Researcher: One glutamate stands out on this face of the chaperone NapD from Hyphomicrobium, sitting on a strand beside a hydrophobic patch and facing arginines of the starting nanobody.

The target sequence is: MRDSDRGAVVHISSAVIRCLPAAVETVRGCIEALGMAEVVHVEGNKLIVIIEGPSSGTVGDCLTQISAYEGVVSAAMVYEQVEPAESAGEEA

The starting nanobody is: QVQLQESGGGLVQAGGSLRLSCAASGSTSIILATTWYRQAPGKQREWVATMFSSGRTRYASSVEGRFTLSRDNAKNTVYLQMNSLKPEDTAVYYCNLLEVYGGYWGQGTQVTVSS

A model of the two together, with the target as the first chain:
């Protein structure tokens, strides 16, 4: 938003979602419907998710939303690869 | 442990092309994404392009239409085809591999575009 390449910064995070056994498929579907998250792997009650967004805050909001789904026990970011939000400003 | 080998950098004249490779070897968990970044001297590292495990790609606006990601899953390699290169594309290009529990960086490959 503050420079000409605002869409060039992508925050990409891995997350582990743990849920009740009966909720796994429903939670998977809800996550995939968000449009910014993708379930890459399911192992038992554990869903491995990649989340992409324009900021750490957007990714965090996504995790908060997932944690509120019925049947979700926990939703935790495991790793985040980000550029600082102001990285493009130094060139101006 | 995962090792990343970047290759394909070099010196090229403006308007030219290069293809960078990022080859992954070693034991990996689930690979989520492969990302190219670049860093010119005295500047912060800049995101260039990402290929997700699904095959979906995204590009920075400064390179869209000129750079193309592709992959060879049999070789665990992601390619960055760079066409219509400009002097401002001069940088060290880094490959980053995101897996569930961490990210891995390659050593970088120098790309120099002369006018």
């Amino acid at each position: 938003m503050r420079d000409s390449d605002r869409g060039a910064v992508v925050h990409i995070s891995s997350a582990v979602i743990r849920c009740l056994p009966a909720a796994v498929e429903t939670v998977r579907g809800c996550i995939e419907a968000l449009g910014m998250a993708e379930v890459v792997h399911v192992e038992g009650n554990k869903l491995i998710v990649i989340i992409e967004g324009p900021s750490s805050g957007t990714v965090g909001d996504c995790l908060t939303q997932i944690s509120a789904y019925e049947g979700v026990v926990s939703a935790a970011m495991v790793y985040e690869q980000v550029e600082p939000a102001e990285s493009a400003g130094e060139e101006a | 442990q995962v090792q990343l080998q970047e290759s394909g950098g070099g010196l090229v004249q403006a308007g030219g092309s290069l293809r960078l490779s990022c080859a992954a070897s070693g034991s990996t968990s689930i690979i989520l994404a492969t990302t190219w970044y670049r860093q010119a001297p005295g500047k912060q590292r800049e995101w260039v392009a990402t290929m997700f495990s699904s095959g979906r790609t995204r590009y920075a606006s400064s390179v869209e239409g000129r750079f193309t990601l592709s992959r060879d899953n049999a070789k665990n390699t992601v390619y960055l085809q760079m066409n219509s290169l400009k002097p401002e594309d001069t940088a060290v290009y880094y490959c980053n591999l995101l897996e569930v529990y961490g990210g891995y960086w390659g050593q970088g490959t120098q790309v120099t575009v002369s006018s």

How does it sit?

Modeller: Its CDR2 meets that glutamate, target Glu52, while CDR1 reaches target Val40 and His41, and CDR3 lies over target Ile12, Ser14 and Tyr79. All structures and binding effects here are computational predictions, not measurements. Nanobody numbering simply runs along the sequence, and every mutation is in the binder.

Researcher: Is the p.Arg58Tyr candidate a better binder than the starting design?

Modeller: No, it is predicted to be poorer. Binder Arg58, in CDR2, forms a salt bridge with target Glu52. Tyrosine lacks the charge for that, but the variant cannot be placed reliably, so the cause is uncertain. The starting design remains the current lead.

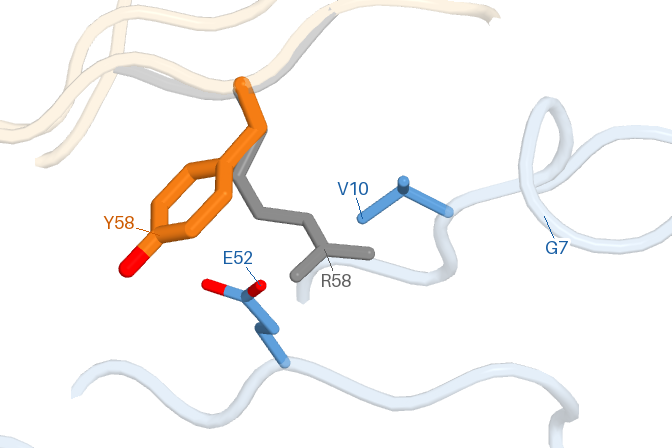
The p.Arg58Tyr mutation laid onto the earlier pose near target Val10 and Glu52, with the old side chain gray, the new one orange and target residues blue. In every panel, a dashed line is a polar contact in that particular model; the description keeps to bonds found in a majority of the models.

Researcher: True or false: p.Gly102Met/p.Gly103Ile would boost affinity.

Modeller: False; predicted affinity stays about level. Both CDR3 glycines only graze target Tyr79. Binder Ile103 now rests against target Tyr79 and Gln81, while Met102 finds no consistent partner. The extra contact brings no net benefit, and the glycines stay.

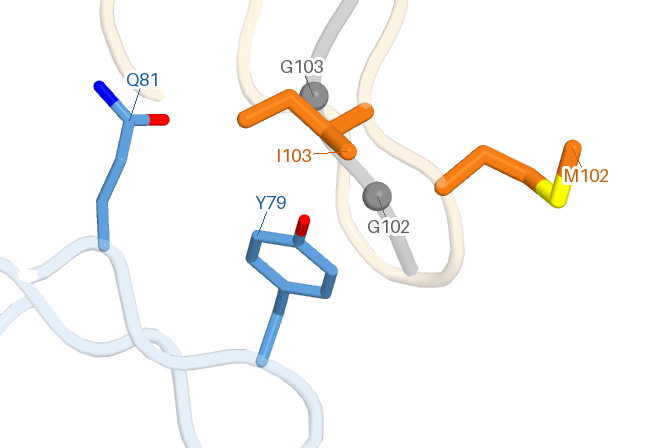
The p.Gly102Met/p.Gly103Ile mutations beside target Tyr79 and Gln81.

Researcher: Does p.Leu98Tyr show enhanced affinity over the current lead?

Modeller: No, computed affinity is diminished. Binder Leu98, in CDR3, makes hydrophobic contact with target Ile12 and Tyr79. A rigid aromatic ring may fit that space badly, although the variant's pose is too uncertain to show it. Leucine is retained.

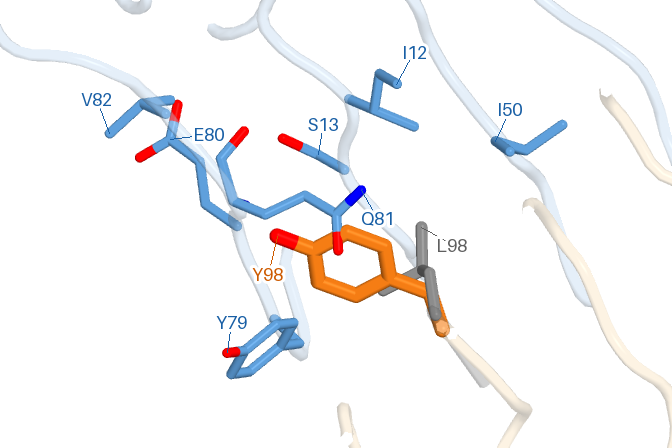
The p.Leu98Tyr mutation laid onto the earlier pose, among target Ile12, Tyr79 and Gln81.

Researcher: So if I introduce p.Arg58Asn, does binding go down?

Modeller: No, it is predicted to hold steady, though without a dependable pose. Asparagine is short and neutral and cannot reproduce the salt bridge to target Glu52. That suggests the bridge is not essential, and losing it may not be the whole story for tyrosine. The current lead is unchanged.

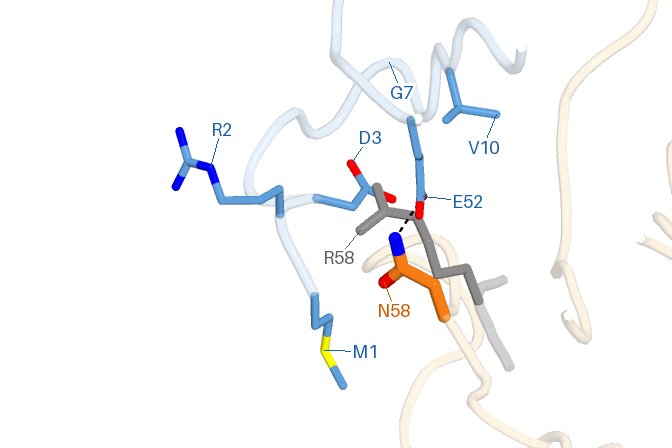
The p.Arg58Asn mutation with target Val10 and Glu52.

Researcher: Which direction does binding move with p.Ala33Gly/p.Gly103Leu?

Modeller: Downward, in the prediction. Binder Ala33, in CDR1, just brushes target Ile50, as binder Gly103 does target Tyr79. Adding one glycine and removing another could alter loop flexibility, but the complex is poorly defined and neither mutation can be singled out. Both are dropped.

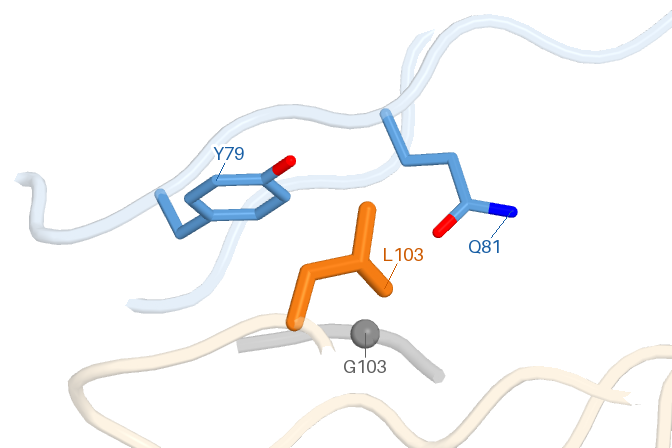
The p.Gly103Leu mutation near target Tyr79 and Gln81.

Researcher: Would the p.Phe52Ile version be a better binder?

Modeller: Yes, it is predicted to be the better binder. Binder Phe52, in CDR2, covers target Ile12, Ile50 and Glu52, whereas isoleucine keeps only target Ile50. Binder Arg56 also loses its salt bridge to target Glu38, so the contacts do not explain the gain. Perhaps a smaller hydrophobic side chain lets the loop settle more comfortably. This becomes the current lead.

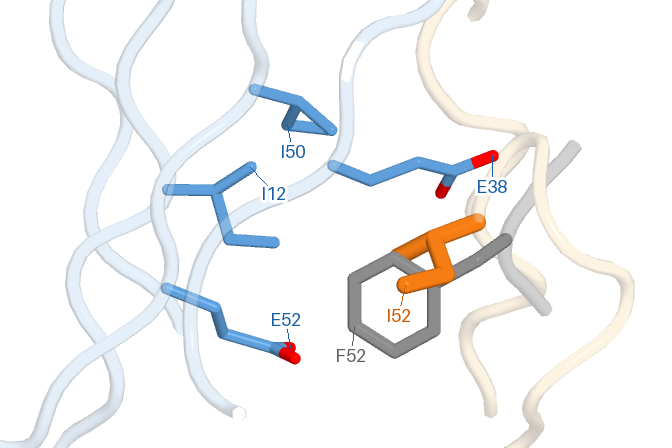
The p.Phe52Ile mutation with target Ile12, Glu38, Ile50 and Glu52.

Researcher: True or false: on this background, p.Arg58Tyr would raise affinity.

Modeller: False; predicted affinity falls sharply. In the current lead, binder Arg58 lies against target Val10, and its salt bridge has shifted to target Glu83. Tyrosine cannot keep that charge pairing, and no trustworthy pose emerges to show a substitute. Arginine stays.

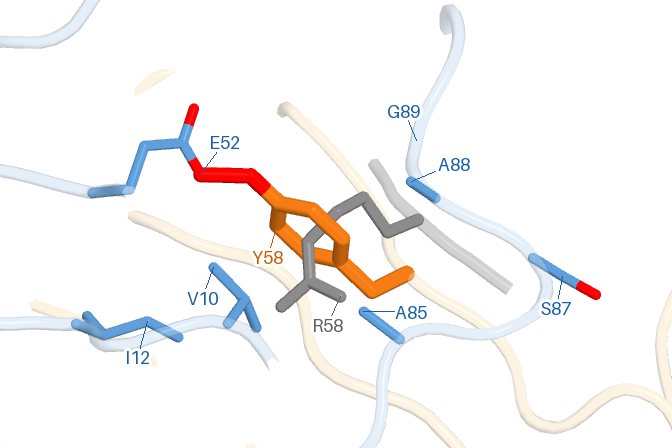
The p.Arg58Tyr mutation near target Val10, Glu52, Ala85 and Ala88.

Researcher: Is affinity enhanced with p.Arg58Leu?

Modeller: No, it is predicted to be diminished. Leucine could in principle cover target Val10, but it offers nothing polar to target Glu83. That may matter on this background, though the binding mode is again unresolved. The current lead stands.

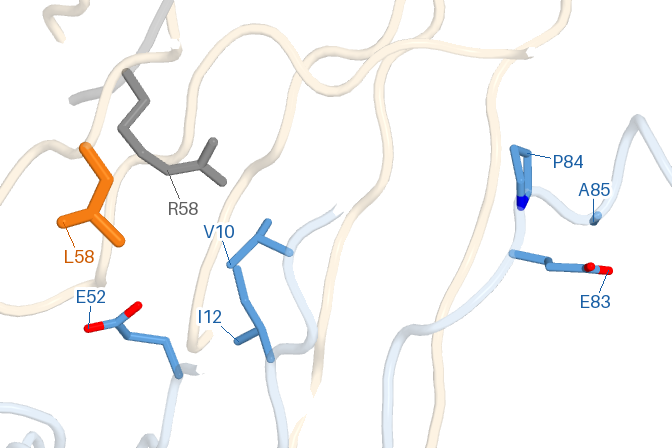
The p.Arg58Leu mutation with target Val10, Glu52 and Glu83.

Researcher: If I introduce p.Arg56Ile, does binding drop?

Modeller: Yes, predicted binding drops a long way. Binder Arg56, in CDR2, makes a salt bridge with target Glu52. Isoleucine has neither the reach nor the charge, which plausibly leaves that carboxylate without a partner, although the variant has no reliable placement. Arg56 is kept.

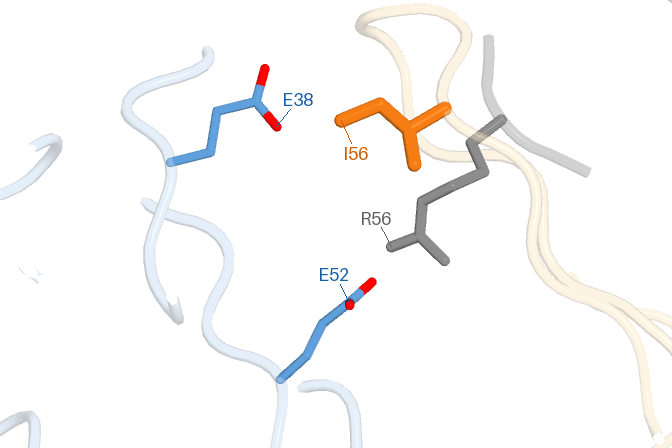
The p.Arg56Ile mutation beside target Glu38 and Glu52.

Researcher: Which way does binding move with p.Asn96Lys?

Modeller: Strongly upward, as modelled. In the current lead, binder Asn96, at the base of CDR3, hardly reaches target Gln81. The longer lysine lies against that glutamine and hydrogen-bonds to it, and binder Thr35 gains a hydrogen bond to it too. Better reach to this polar side chain probably explains the gain. This candidate is now the current lead.

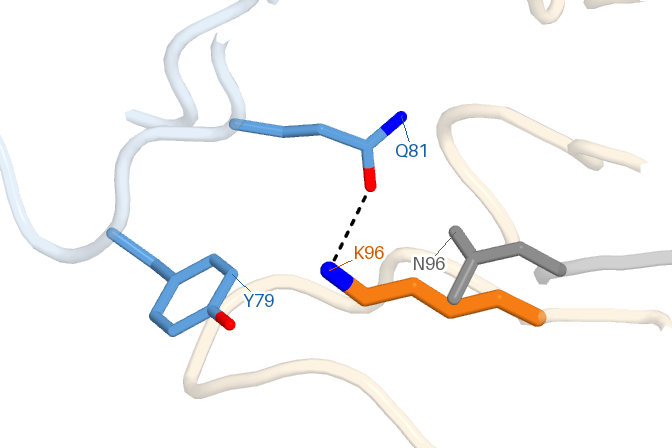
The p.Asn96Lys mutation with target Tyr79 and Gln81.

Researcher: Does p.Glu99Asp make a better binder?

Modeller: No, a poorer one is predicted. Either acid at this CDR3 position only skims target Ser14. Its neighbours suffer, however: binder Leu98 loses target Ile12, and binder Tyr101 loses target Val78. The shorter side chain may disturb the loop's shape, so glutamate stays.

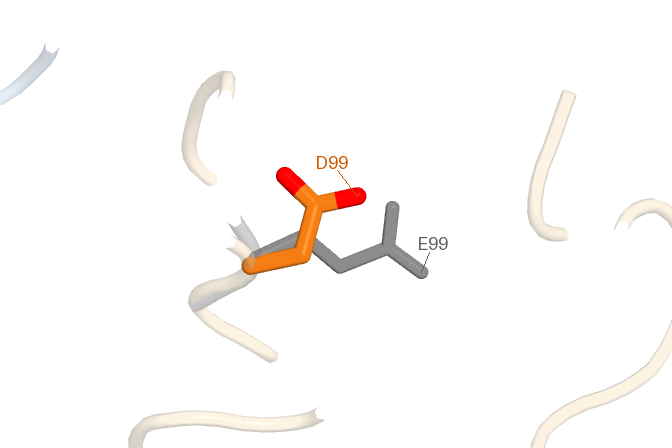
The p.Glu99Asp mutation, with no target residue close enough to be drawn.

Researcher: True or false: p.Leu98Phe/p.Gly103Ser would strengthen binding.

Modeller: False; computed affinity goes down. Binder Phe98 keeps leucine's partners, target Ile12 and Tyr79, and spreads to target Ser13, Glu80 and Gln81. Binder Ser103 adds a hydrogen bond to target Tyr79. Yet binder Lys96 no longer nestles against target Gln81. The ring may be crowding it, but the two mutations cannot be separated here, and neither is kept.

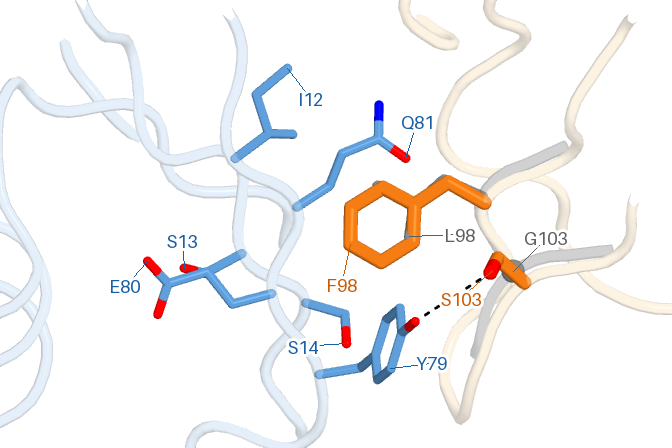
The p.Leu98Phe/p.Gly103Ser mutations among target Ile12, Ser13, Tyr79 and Gln81.

Researcher: Does p.Arg58Tyr/p.Leu98Met enhance affinity over the current lead?

Modeller: Yes, predicted affinity is enhanced. Binder Arg58 had a salt bridge to target Glu83 and a hydrogen bond to the backbone of target Pro84. Tyr58 instead hydrogen-bonds to target Glu52 and lies against target Val10, Ala85 and Ala88. Target Glu83 trades binder Thr50 for framework Tyr37, and framework Trp47 picks up target Ala85. Meanwhile the flexible binder Met98 keeps target Ile12 and Tyr79 and adds target Ser13, Ser14 and Gln81.

Tyrosine fared badly alone on earlier backgrounds, so it may depend on binder Lys96 or Met98, or methionine may supply the benefit. Both mutations enter the current lead, with the credit undivided.

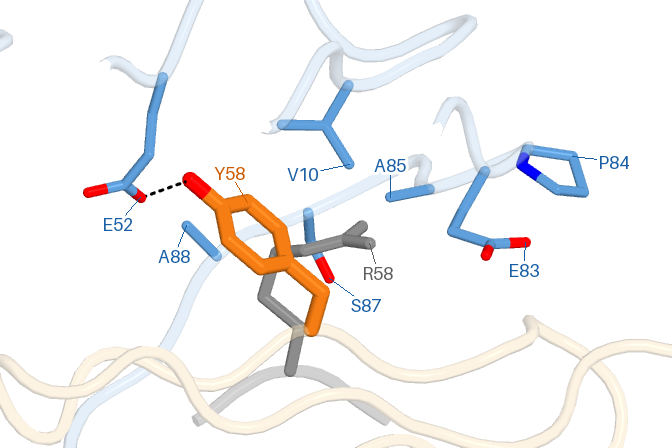
The p.Arg58Tyr mutation with target Val10, Glu52, Glu83, Ala85 and Ala88.

Researcher: And if I introduce p.Tyr59Met, does binding go down?

Modeller: No, it is expected to hold steady. Binder Tyr59, in CDR2, has no lasting contact, while Met59 makes a backbone hydrogen bond with target Ser87. Binder Thr35, Trp47 and Thr57 gain contacts around the target's tail, but binder Tyr37 and Trp47 lose others. The rearrangement appears to cancel out, and Tyr59 stays.

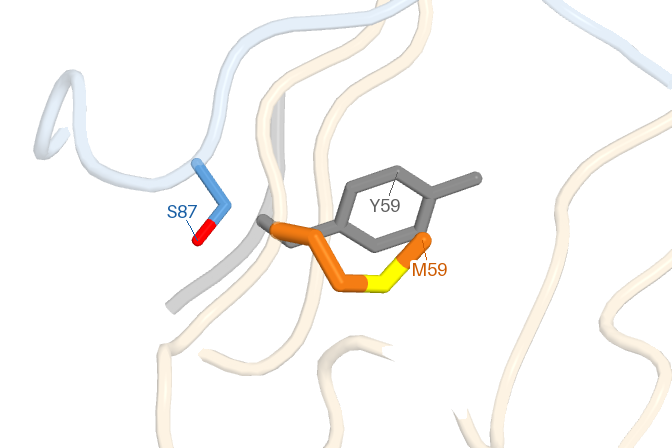
The p.Tyr59Met mutation beside target Ser87.

Researcher: In which direction does p.Arg56Glu take binding?

Modeller: Steeply downward, by prediction. Binder Arg56 lies against target Ala88 and pairs with target Glu52. Glutamate replaces that attraction with two negative charges close together. Taken with the isoleucine result, this argues that the position needs its positive charge. Arginine is retained.

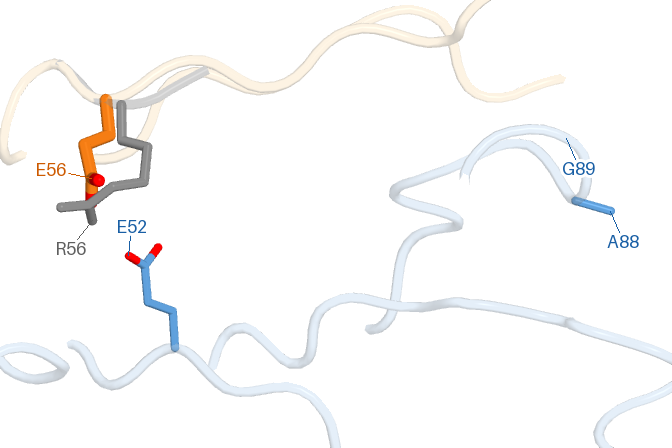
The p.Arg56Glu mutation with target Glu52, Ala88 and Gly89.

Researcher: Is the p.Tyr101Phe version a better binder?

Modeller: No, they are predicted to be on par. Either ring at this CDR3 position leans on target Val78, so the hydroxyl seems dispensable. Binder Met98 loses touch with target Gln81 at no evident cost. The current lead keeps tyrosine.

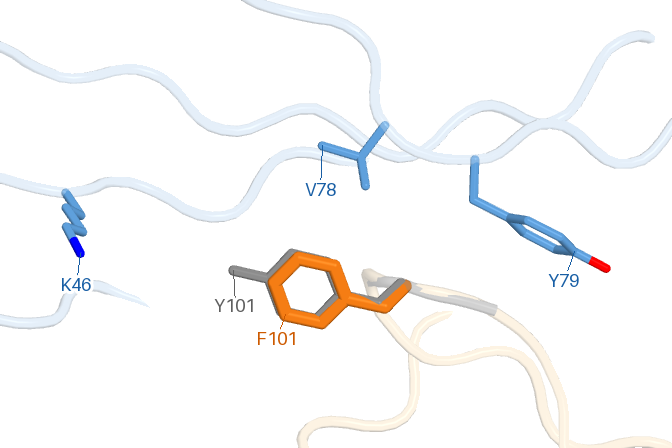
The p.Tyr101Phe mutation near target Lys46, Val78 and Tyr79.

Researcher: True or false: p.Ile30Ala would boost affinity.

Modeller: False; modelled affinity stays level. Binder Ile30, in CDR1, touches target Val40 and His41, and alanine keeps only the histidine. Binder Leu32 gains target Ile48, perhaps compensating, while binder Met98 slips off target Gln81. Bulk seems optional here, and the mutation is not adopted.

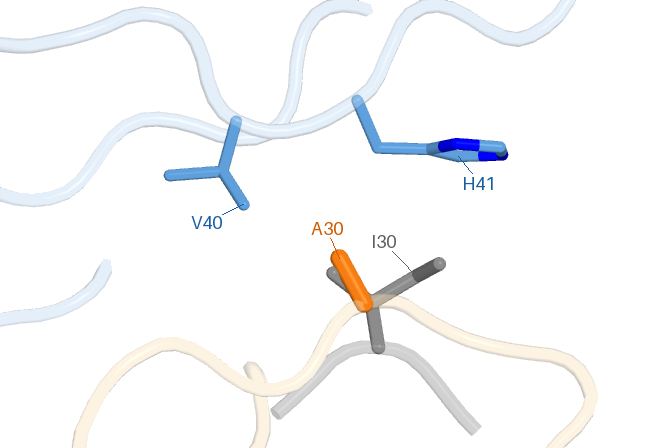
The p.Ile30Ala mutation beside target Val40 and His41.

Researcher: Does the p.Tyr101Thr variant have enhanced affinity?

Modeller: No, its predicted affinity is comparable. Threonine meets target Val78 as tyrosine does, so this contact apparently needs only a modest nonpolar surface, with no requirement for a ring. The current lead is unchanged.

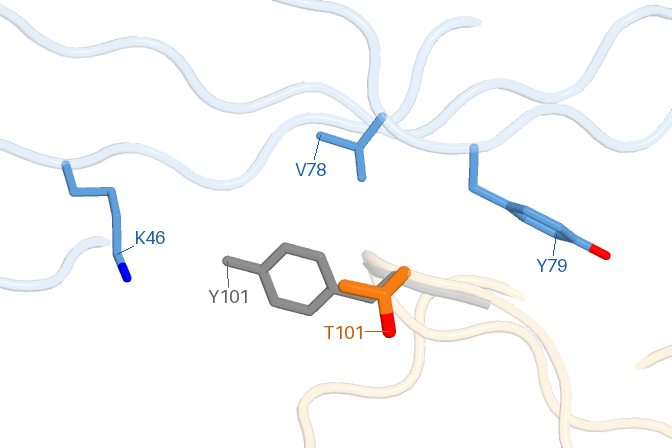
The p.Tyr101Thr mutation near target Lys46, Val78 and Tyr79.

Researcher: If I introduce p.Met98Phe, does binding fall?

Modeller: Yes, a large fall is predicted. Phenylalanine keeps most of methionine's partners but exchanges target Ser14 for target Glu80, and binder Ser53 loses target Val40. Every candidate with a ring at position 98 fares worse, suggesting that a rigid, bulky group shifts how the binder sits, however much it touches. Methionine stays.

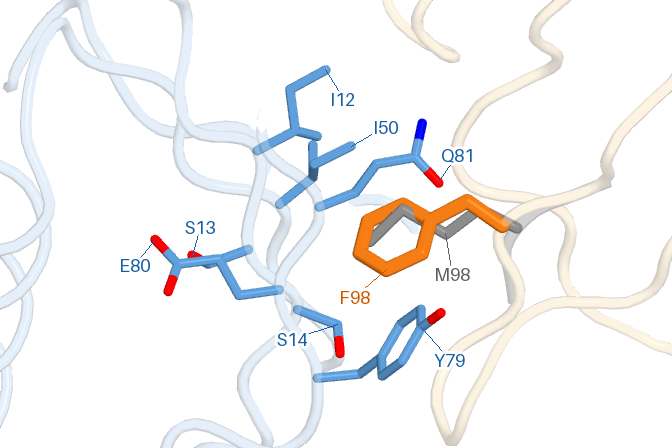
The p.Met98Phe mutation among target Ile12, Ser14, Tyr79, Glu80 and Gln81.

Researcher: Which design comes out best overall?

Modeller: The one carrying p.Phe52Ile/p.Arg58Tyr/p.Asn96Lys/p.Leu98Met. It is predicted to bind far better than the start, and its interface is modelled with confidence.

Its sequence is: QVQLQESGGGLVQAGGSLRLSCAASGSTSIILATTWYRQAPGKQREWVATMISSGRTYYASSVEGRFTLSRDNAKNTVYLQMNSLKPEDTAVYYCKLMEVYGGYWGQGTQVTVSS

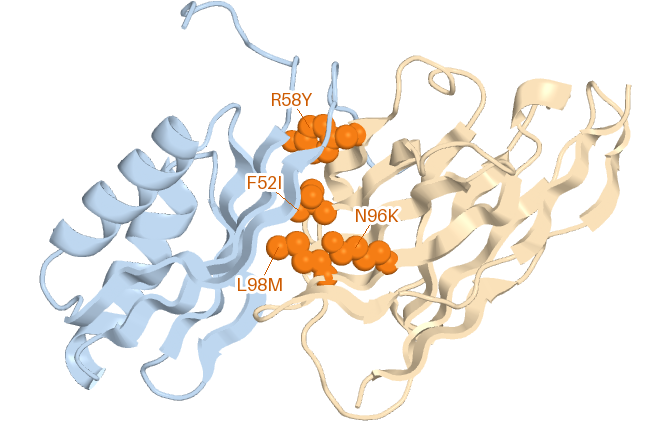
The whole final complex, with the target pale blue, the binder pale orange and the side chains that differ from the start as orange spheres.

Researcher: What does this target want from a binder?

Modeller: The predictions favor a hydrophobic centre flanked by long polar side chains. Binder Arg56 supplies a positive charge to target Glu52, and binder Lys96 reaches far enough to hydrogen-bond with target Tyr79 and Gln81. Between them, aliphatic side chains do better than rings: binder Ile52 over target Ile12 and Ile50, and binder Met98 between target Ile12 and Tyr79. Binder Tyr58 bridges target Glu52 and the tail alanines, but is favored only in the company of Lys96 and Met98.

Binder positions 30, 59 and 101 tolerate the substitutions tried, and enlarging the glycines at 102 and 103 shows no predicted benefit. The predictions argue against an acidic or hydrophobic residue at binder position 56, an aromatic ring at 98, and shortening Glu99, which seems to support its loop while scarcely meeting the target.